The target is a helix-turn-helix transcriptional regulator from Cyanophyceae.

Target sequence: MVEIAKVINISPTYFASLFKRATGISPHQYVIKQRVERAKMLLSKTDLAIANIALELGFSSQSHLTQQFKRFTGMTPKQVRPSS

Starting antibody Fv, numbered sequentially along each chain: VH: QVQLQQPGAELVKPGASVKLSCKASGYTFTKYLLNWVKQRPGQGLEWIGNIDPSDGDTNYNEKFKRKATLTVDTSSSTAYMQLSSLTSDDSAVYYCVRLLGGENSVSYWGQGTLVTVSA VL: DIVMTQAAPSVSVTPGESVSISCRSSKSLLSIFGDIMLYWFLQRPGQSPQLLIYRASNRASGVPDRFSGSGSGTAFTLRISRVEAEDVGVYYCLQRLQSPKTFGAGTKLELK

Modelled complex:
């Protein structure tokens, strides 16, 4: 019974290693990439203030969103936003 | 209920300035950009610019960059547009607009302020 | 600036019939995110404009399904089926692809 519980429990470090080999990025970086993809959607479809997009998507600040957004897209939210 | 309240009319003289107000209620004022739109009879709608109430950042239509100045007072949830050096071409209705919201898009328009520039 | 052209300044329609209103842009309105940045507004007499259609084909909240939008690239159409008296007003297209946002000159819908 203890061995079965261990077999179904994968350590976080081992899971992250497998995930990175399969996807090319860590699980943490993948979550941030998904938040950046949602930020793109909100920038395109709405007139939400960029600070509020950061807050709703779980970035610590507008600067944090801008930093990560530029890392994954090559542009800032202000540069990408239609009609800004 | 979202509301954008504007005064109904302003009568002003050529060469003067006017400051138009837009009081927002029914939503978190800093959450959305606020736009301003001009409507002259027979010329349709023109976008003047917008402002982000959270930090005061503005974007202007170049046509209006020397005419209009957009500001906000977050403590009173009020946006302002100052129009300078008024001429008869500035006679129009001016709307403040929360143009697009979240994913269930809806727009909220003020009732508009009729500015009449007359000697 | 992107020029928005509504070639017909007005259209007349018999109540209960259908009408189409055209809008053309000087540049494709397809964004890098795959959205068509075209919007339709109705301004009824004595009222502020109201949003009808967002991103070319989506009805805004509370808009009846007899209103539909279509088109892509540079050519767009608003269709109104079974026209009613409350549909009278001026219809504007708007592009939100790039600054400055620009409107068409409007098409006035009148009843015969």

All structures and effects on binding described here are computed, not measured.

## Variant 1

Relative to the starting sequence, is light-chain Phe33His a tighter or a looser binder?

Tighter, the prediction says. In CDR-L1, Phe33 rests against the target's Lys40, Ser44 and Val80, whereas histidine lies against Lys40 and Met41. Elsewhere, heavy-chain Asp52 gains a hydrogen bond to the target's Ile50 backbone, and light-chain Asp35 a salt bridge with its Lys45. A smaller, more polar ring may suit this partly polar helix and let neighbouring loops settle. This variant becomes the parent sequence.

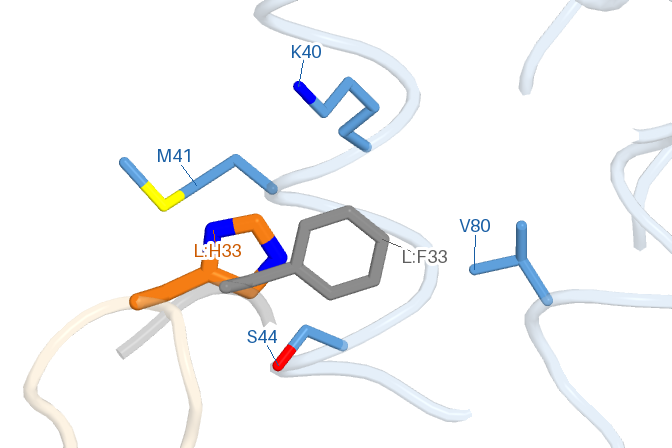
Light-chain Phe33His, with the old side chain in gray, the new one in orange, and target Lys40, Met41, Ser44 and Val80 in blue. Here and below, any dashes link polar atoms that lie close in one sampled model; the text goes by what most predictions agree on, which may be fewer bonds.

## Variant 2

How would you characterise the impact of light-chain Arg96Leu on the bound state?

The modelled bound state is destabilised. Arg96, in CDR-L3, forms a salt bridge with target Asp47 and hydrogen bonds to the backbone of Ser44, Lys45 and Thr46. Leucine can do neither and only grazes the target's Pro82, while heavy-chain Asp52 loses its bond to Ile50. Losing this polar network probably explains the drop. Arginine stays.

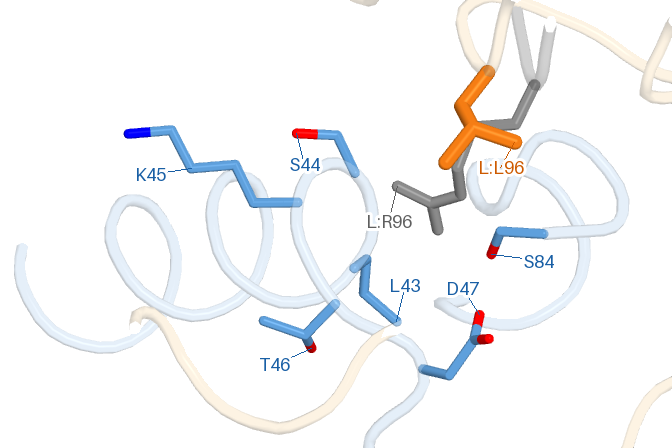
Light-chain Arg96Leu beside target Ser44, Lys45, Thr46 and Asp47.

## Variant 3

Is a colleague right that heavy-chain Leu33Tyr binds more poorly than the parent sequence?

Yes, predicted binding is far poorer. Leu33, in CDR-H1, makes a backbone-to-backbone hydrogen bond with target Asp47 and nestles against Asp47 and Arg81. With tyrosine, the complex cannot be modelled reliably, so its contacts are unknown. The ring may be too large for this spot, and leucine is kept.

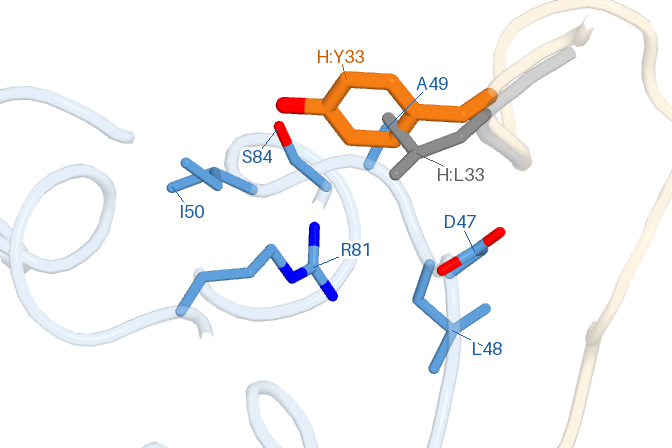
Heavy-chain Leu33Tyr near target Asp47, Leu48 and Arg81.

## Variant 4

How does heavy-chain Leu33Gly/Asp57Glu with light-chain Ser99Asn compare with the parent sequence?

It is predicted to underperform badly, and no dependable bound arrangement emerges. In the parent sequence, Asp57 in CDR-H2 touches target Lys78, and Ser99 in CDR-L3 skims Pro82 and Ser83. Glycine removes the side chain that meets the target's Asp47 and Arg81, which could leave a cavity, but no edit can be blamed individually. All are discarded.

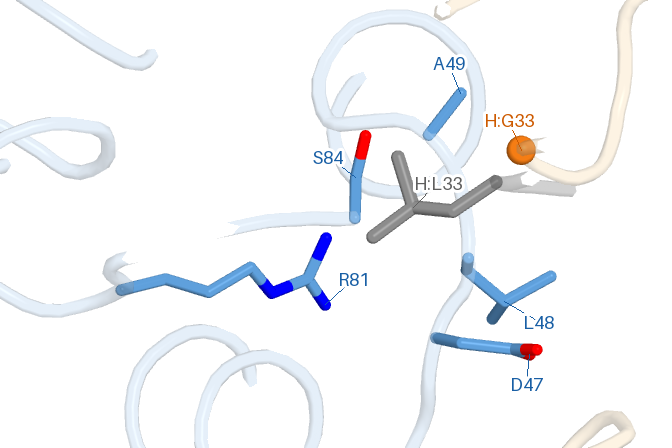
Heavy-chain Leu33Gly near target Asp47, Leu48 and Arg81.

## Variant 5

In which direction does heavy-chain Gly101Ser push binding?

Nowhere; predicted binding stays about level. Gly101, in CDR-H3, only brushes target Thr46 and Asp47, and serine makes no lasting contact. There seems to be room for a small side chain but nothing for it to hold. Glycine remains.

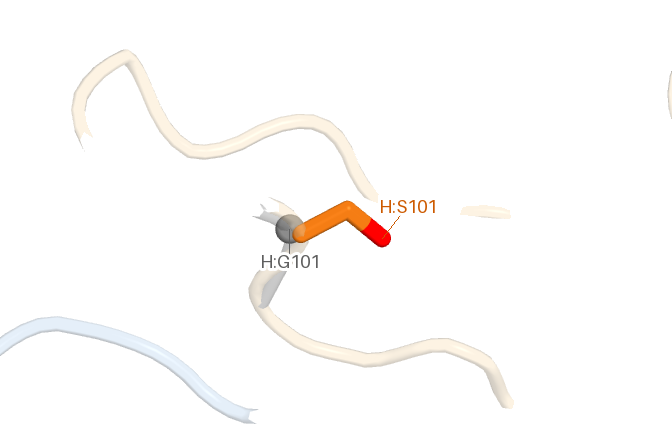
Heavy-chain Gly101Ser, with no target residue close enough to be drawn.

## Variant 6

Would light-chain Arg55Tyr strengthen the binder's grip?

No, the computed grip stays roughly where it was. Arg55, in CDR-L2, lies along target Lys45 despite their like charges. Tyrosine keeps that contact, removes the charge and hydrogen-bonds to the Lys45 backbone. These apparent advantages bring no net gain, and the contacts do not show why. The edit is not adopted.

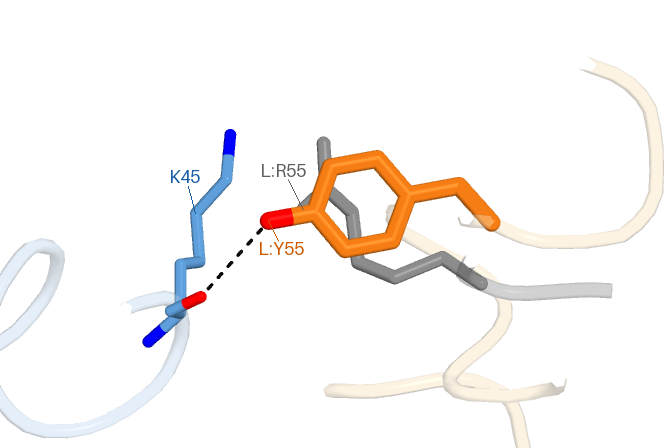
Light-chain Arg55Tyr beside target Lys45.

## Variant 7

Is heavy-chain Asp52Phe a tighter or a looser binder than the parent sequence?

Much looser, by prediction. Asp52, in CDR-H2, sits against target Ala49 and hydrogen-bonds to the Ile50 backbone. The phenylalanine variant yields no trustworthy complex. Its ring cannot make that bond and may crowd the target's backbone, so the site appears to prefer something short and polar. Aspartate stays.

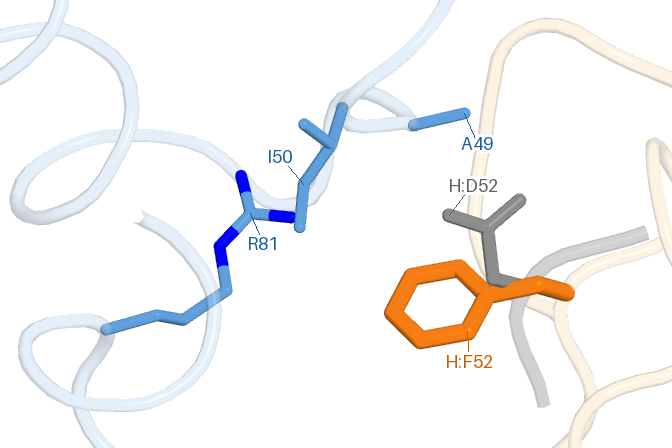
Heavy-chain Asp52Phe near target Ala49, Ile50 and Arg81.

## Variant 8

What does heavy-chain Thr30Val do to the bound state?

It is predicted to destabilise it. Threonine and valine alike make only glancing contact with target Ala49, so the contacts do not explain the loss. The threonine hydroxyl might help shape CDR-H1. The parent sequence is unchanged.

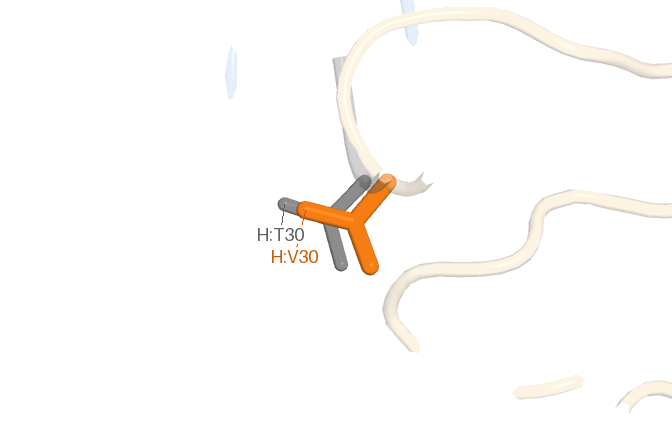
Heavy-chain Thr30Val, with no target residue near enough to appear.

## Variant 9

Is it true that light-chain Arg55Lys binds more poorly than the parent sequence?

Yes, its expected binding is far weaker. Arginine's contact with target Lys45 gives way to a complex too uncertain to interpret. Charge alone cannot be the reason, since both residues are positive. Because tyrosine is tolerated, a broad, flat group may be what matters beside Lys45. Arginine is retained.

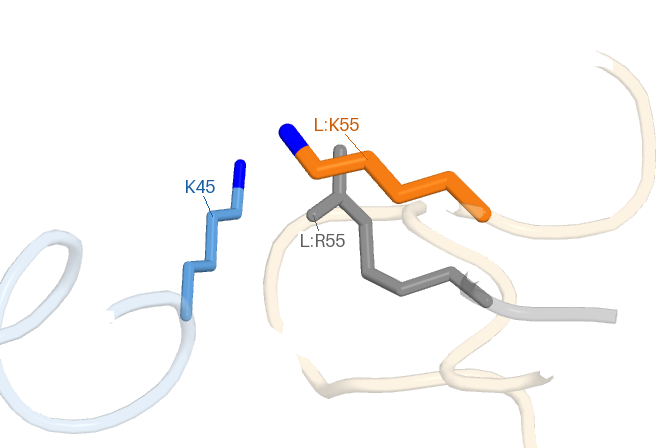
Light-chain Arg55Lys beside target Lys45.

## Variant 10

How does heavy-chain Tyr32Phe/Ser54Gly/Val106Met fare against the parent sequence?

It is predicted to outperform it. In CDR-H1, phenylalanine keeps tyrosine's contact with the hydrophobic target Leu48. In CDR-H2, glycine gives up serine's faint contacts with the target's Ala49, Ala51 and Gln62. Neither valine nor methionine at 106, in CDR-H3, steadily touches the target. Heavy-chain Gly101 gains a backbone-to-backbone hydrogen bond with target Asp47, which suggests the loops settle more closely. No single edit can be credited, and all three enter the parent sequence.

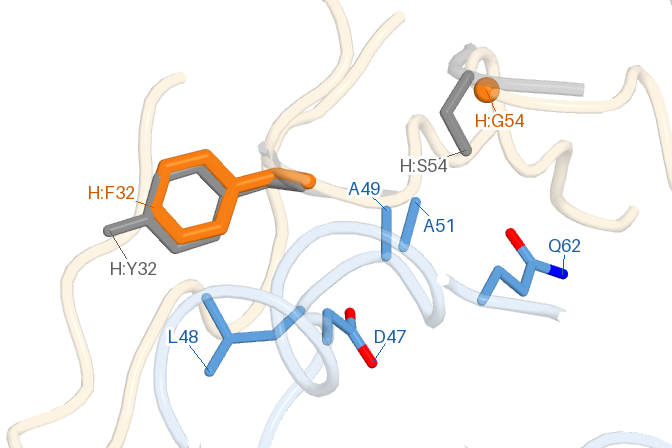
Heavy-chain Tyr32Phe/Ser54Gly near target Leu48, Ala49, Ala51 and Gln62.

## Variant 11

Which way does light-chain Met37Gln move binding?

Upward, in the prediction. Met37, in CDR-L1, scarcely reaches target Ser44, whereas glutamine hydrogen-bonds to the Ser44 backbone and leans on Pro82. Its amide probably helps by adding polar bonding at a similar length. Light-chain His33 also picks up Ser44, heavy-chain Asn59 meets target Ser84, and the salt bridge with target Lys78 passes from heavy-chain Asp55 to Asp57. The edit is carried forward.

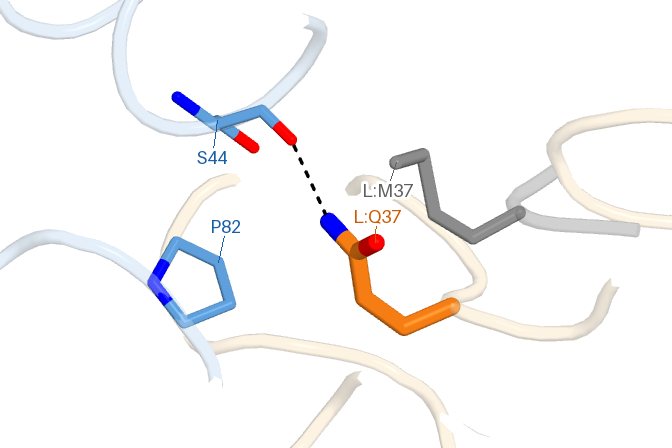
Light-chain Met37Gln beside target Ser44 and Pro82.

## Variant 12

Would heavy-chain Phe32Ile/Gly101Asn with light-chain Gln37Asn strengthen the grip?

No, the modelled grip weakens greatly. Isoleucine meets target Asp47 instead of Leu48, Asn101 lacks glycine's backbone bond to Asp47, and the shorter Asn37 loses both the Ser44 bond and the Pro82 contact. Heavy-chain Asn59, Leu100 and Glu103 also lose their contacts with target Ser84, Asp47 and Leu42, respectively. New interactions, heavy-chain Asn35 with Asp47 and Asp55 with Lys78, evidently do not compensate. The damage cannot be assigned to one edit, and none is kept.

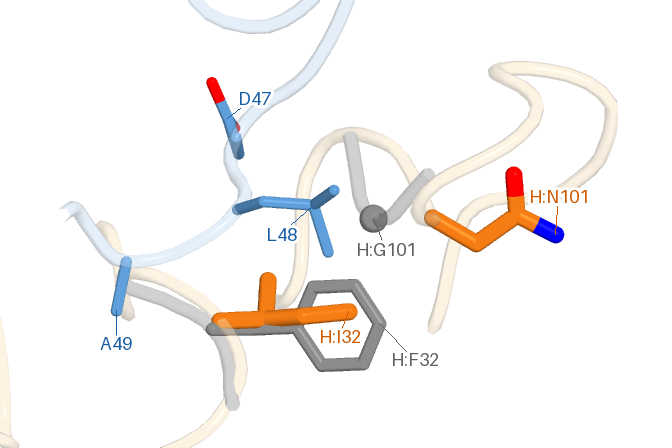
Heavy-chain Phe32Ile/Gly101Asn near target Asp47, Leu48 and Ala49.

## Variant 13

Does heavy-chain Asp57Trp make a tighter or a looser binder than the parent sequence?

A looser one is predicted. Tryptophan touches target Lys78 and Pro82 but cannot keep aspartate's salt bridge with Lys78, which heavy-chain Asp55 takes over. Light-chain Gln37 loses Pro82, and light-chain His33 loses target Val80. The large ring seems to disturb more than it adds, so aspartate stays.

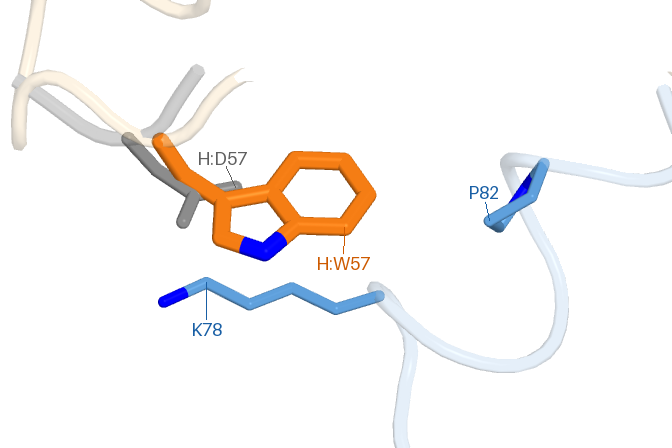
Heavy-chain Asp57Trp beside target Lys78 and Pro82.

## Variant 14

How do heavy-chain Lys31Tyr/Gly101Tyr and light-chain Arg96Tyr together affect the bound state?

The computed bound state is severely destabilised, with no credible placement on the target. In the parent sequence, Lys31 in CDR-H1 contacts target Leu48 and Asn52 and bonds backbone to backbone with Ala49, while Gly101 and Arg96 both engage Asp47. Losing the arginine is a plausible cause, given variant 2, but the other rings may also crowd the interface. The set is dropped.

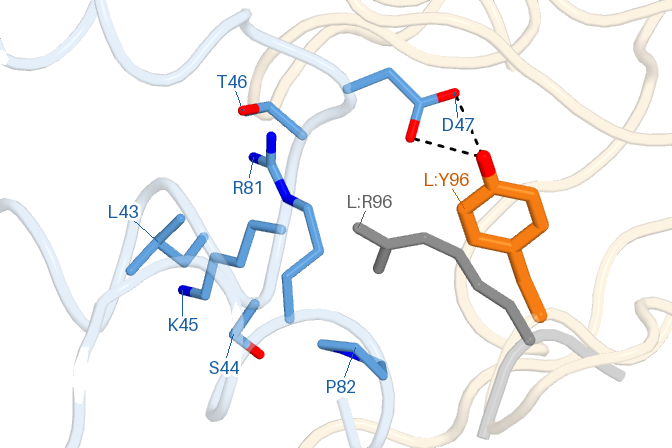
Light-chain Arg96Tyr near target Leu43, Ser44, Thr46, Asp47 and Arg81.

## Variant 15

A colleague expects heavy-chain Asp57Gln/Leu100Tyr with light-chain Ser99Arg to bind more poorly than the parent sequence. Do you agree?

Yes, the prediction is far poorer, and the bound structure is left in doubt. Glutamine removes the charge paired with target Lys78, tyrosine enlarges the CDR-H3 residue resting on Asp47, and arginine replaces a small residue touching Ser83, near the target's positive Arg81. Any of these could be responsible, and none is adopted.

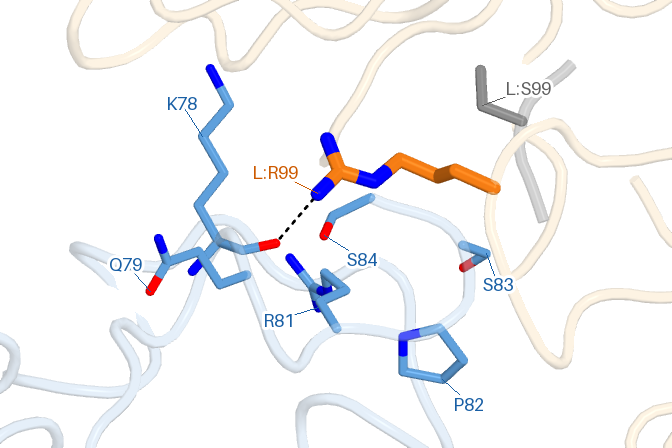
Light-chain Ser99Arg near target Lys78, Arg81, Pro82 and Ser83.

## Variant 16

Evaluate heavy-chain Asn35Arg against the parent sequence.

It is predicted to fall far short. Asn35, in CDR-H1, hardly touches target Asp47, while arginine forms a salt bridge with it. However, heavy-chain Gly101 loses its backbone bond to Asp47, Leu100 trades its snug Asp47 contact for a backbone bond, and Glu103 leaves target Leu42. Heavy-chain Asp55 gains a salt bridge with Lys78. Asp47 already has a partner in light-chain Arg96, and another arginine probably pushes CDR-H3 out of place. Asparagine stays.

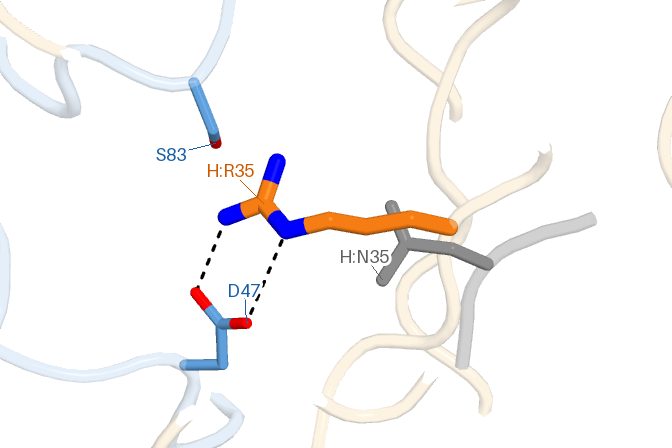
Heavy-chain Asn35Arg near target Asp47 and Ser83.

## What the predictions favor

The best design is variant 11, carrying heavy-chain Tyr32Phe/Ser54Gly/Val106Met and light-chain Phe33His/Met37Gln. It is predicted to bind far better than the starting sequence, with a confidently modelled interface.

Final sequence: VH: QVQLQQPGAELVKPGASVKLSCKASGYTFTKFLLNWVKQRPGQGLEWIGNIDPGDGDTNYNEKFKRKATLTVDTSSSTAYMQLSSLTSDDSAVYYCVRLLGGENSMSYWGQGTLVTVSA VL: DIVMTQAAPSVSVTPGESVSISCRSSKSLLSIHGDIQLYWFLQRPGQSPQLLIYRASNRASGVPDRFSGSGSGTAFTLRISRVEAEDVGVYYCLQRLQSPKTFGAGTKLELK

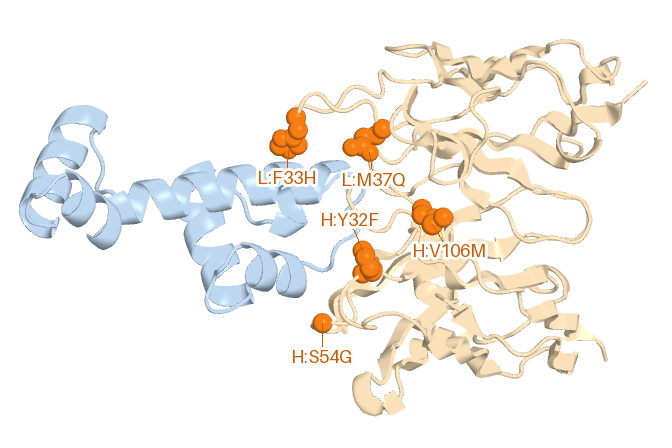
The final complex, with the target in pale blue, the binder in pale orange and side chains that differ from the start as orange spheres.

The interface centres on the target's loop from Thr46 to Ala49. Around Asp47, the predictions favor arginine at light-chain 96 for its salt bridge and backbone bonds, leucine at heavy-chain 33, and a small residue at heavy-chain 101, with heavy-chain Leu100 alongside. Target Leu48 is met by an aromatic ring at heavy-chain 32 and by heavy-chain Lys31, and the Ile50 backbone by a short acid at heavy-chain 52.

Along the target helix ending at Lys45, they favor polar side chains: histidine at light-chain 33 and glutamine at light-chain 37, with light-chain Asp35 pairing with Lys45. Light-chain 55 accepts arginine or tyrosine, and target Lys78 is best served by aspartate at heavy-chain 57.

The predictions argue against large rings at heavy-chain 33, 52 and 57, valine at heavy-chain 30, lysine at light-chain 55, removing light-chain Arg96, and crowding Asp47 with another arginine. An added contact appears to help only when the surrounding loops keep their hold.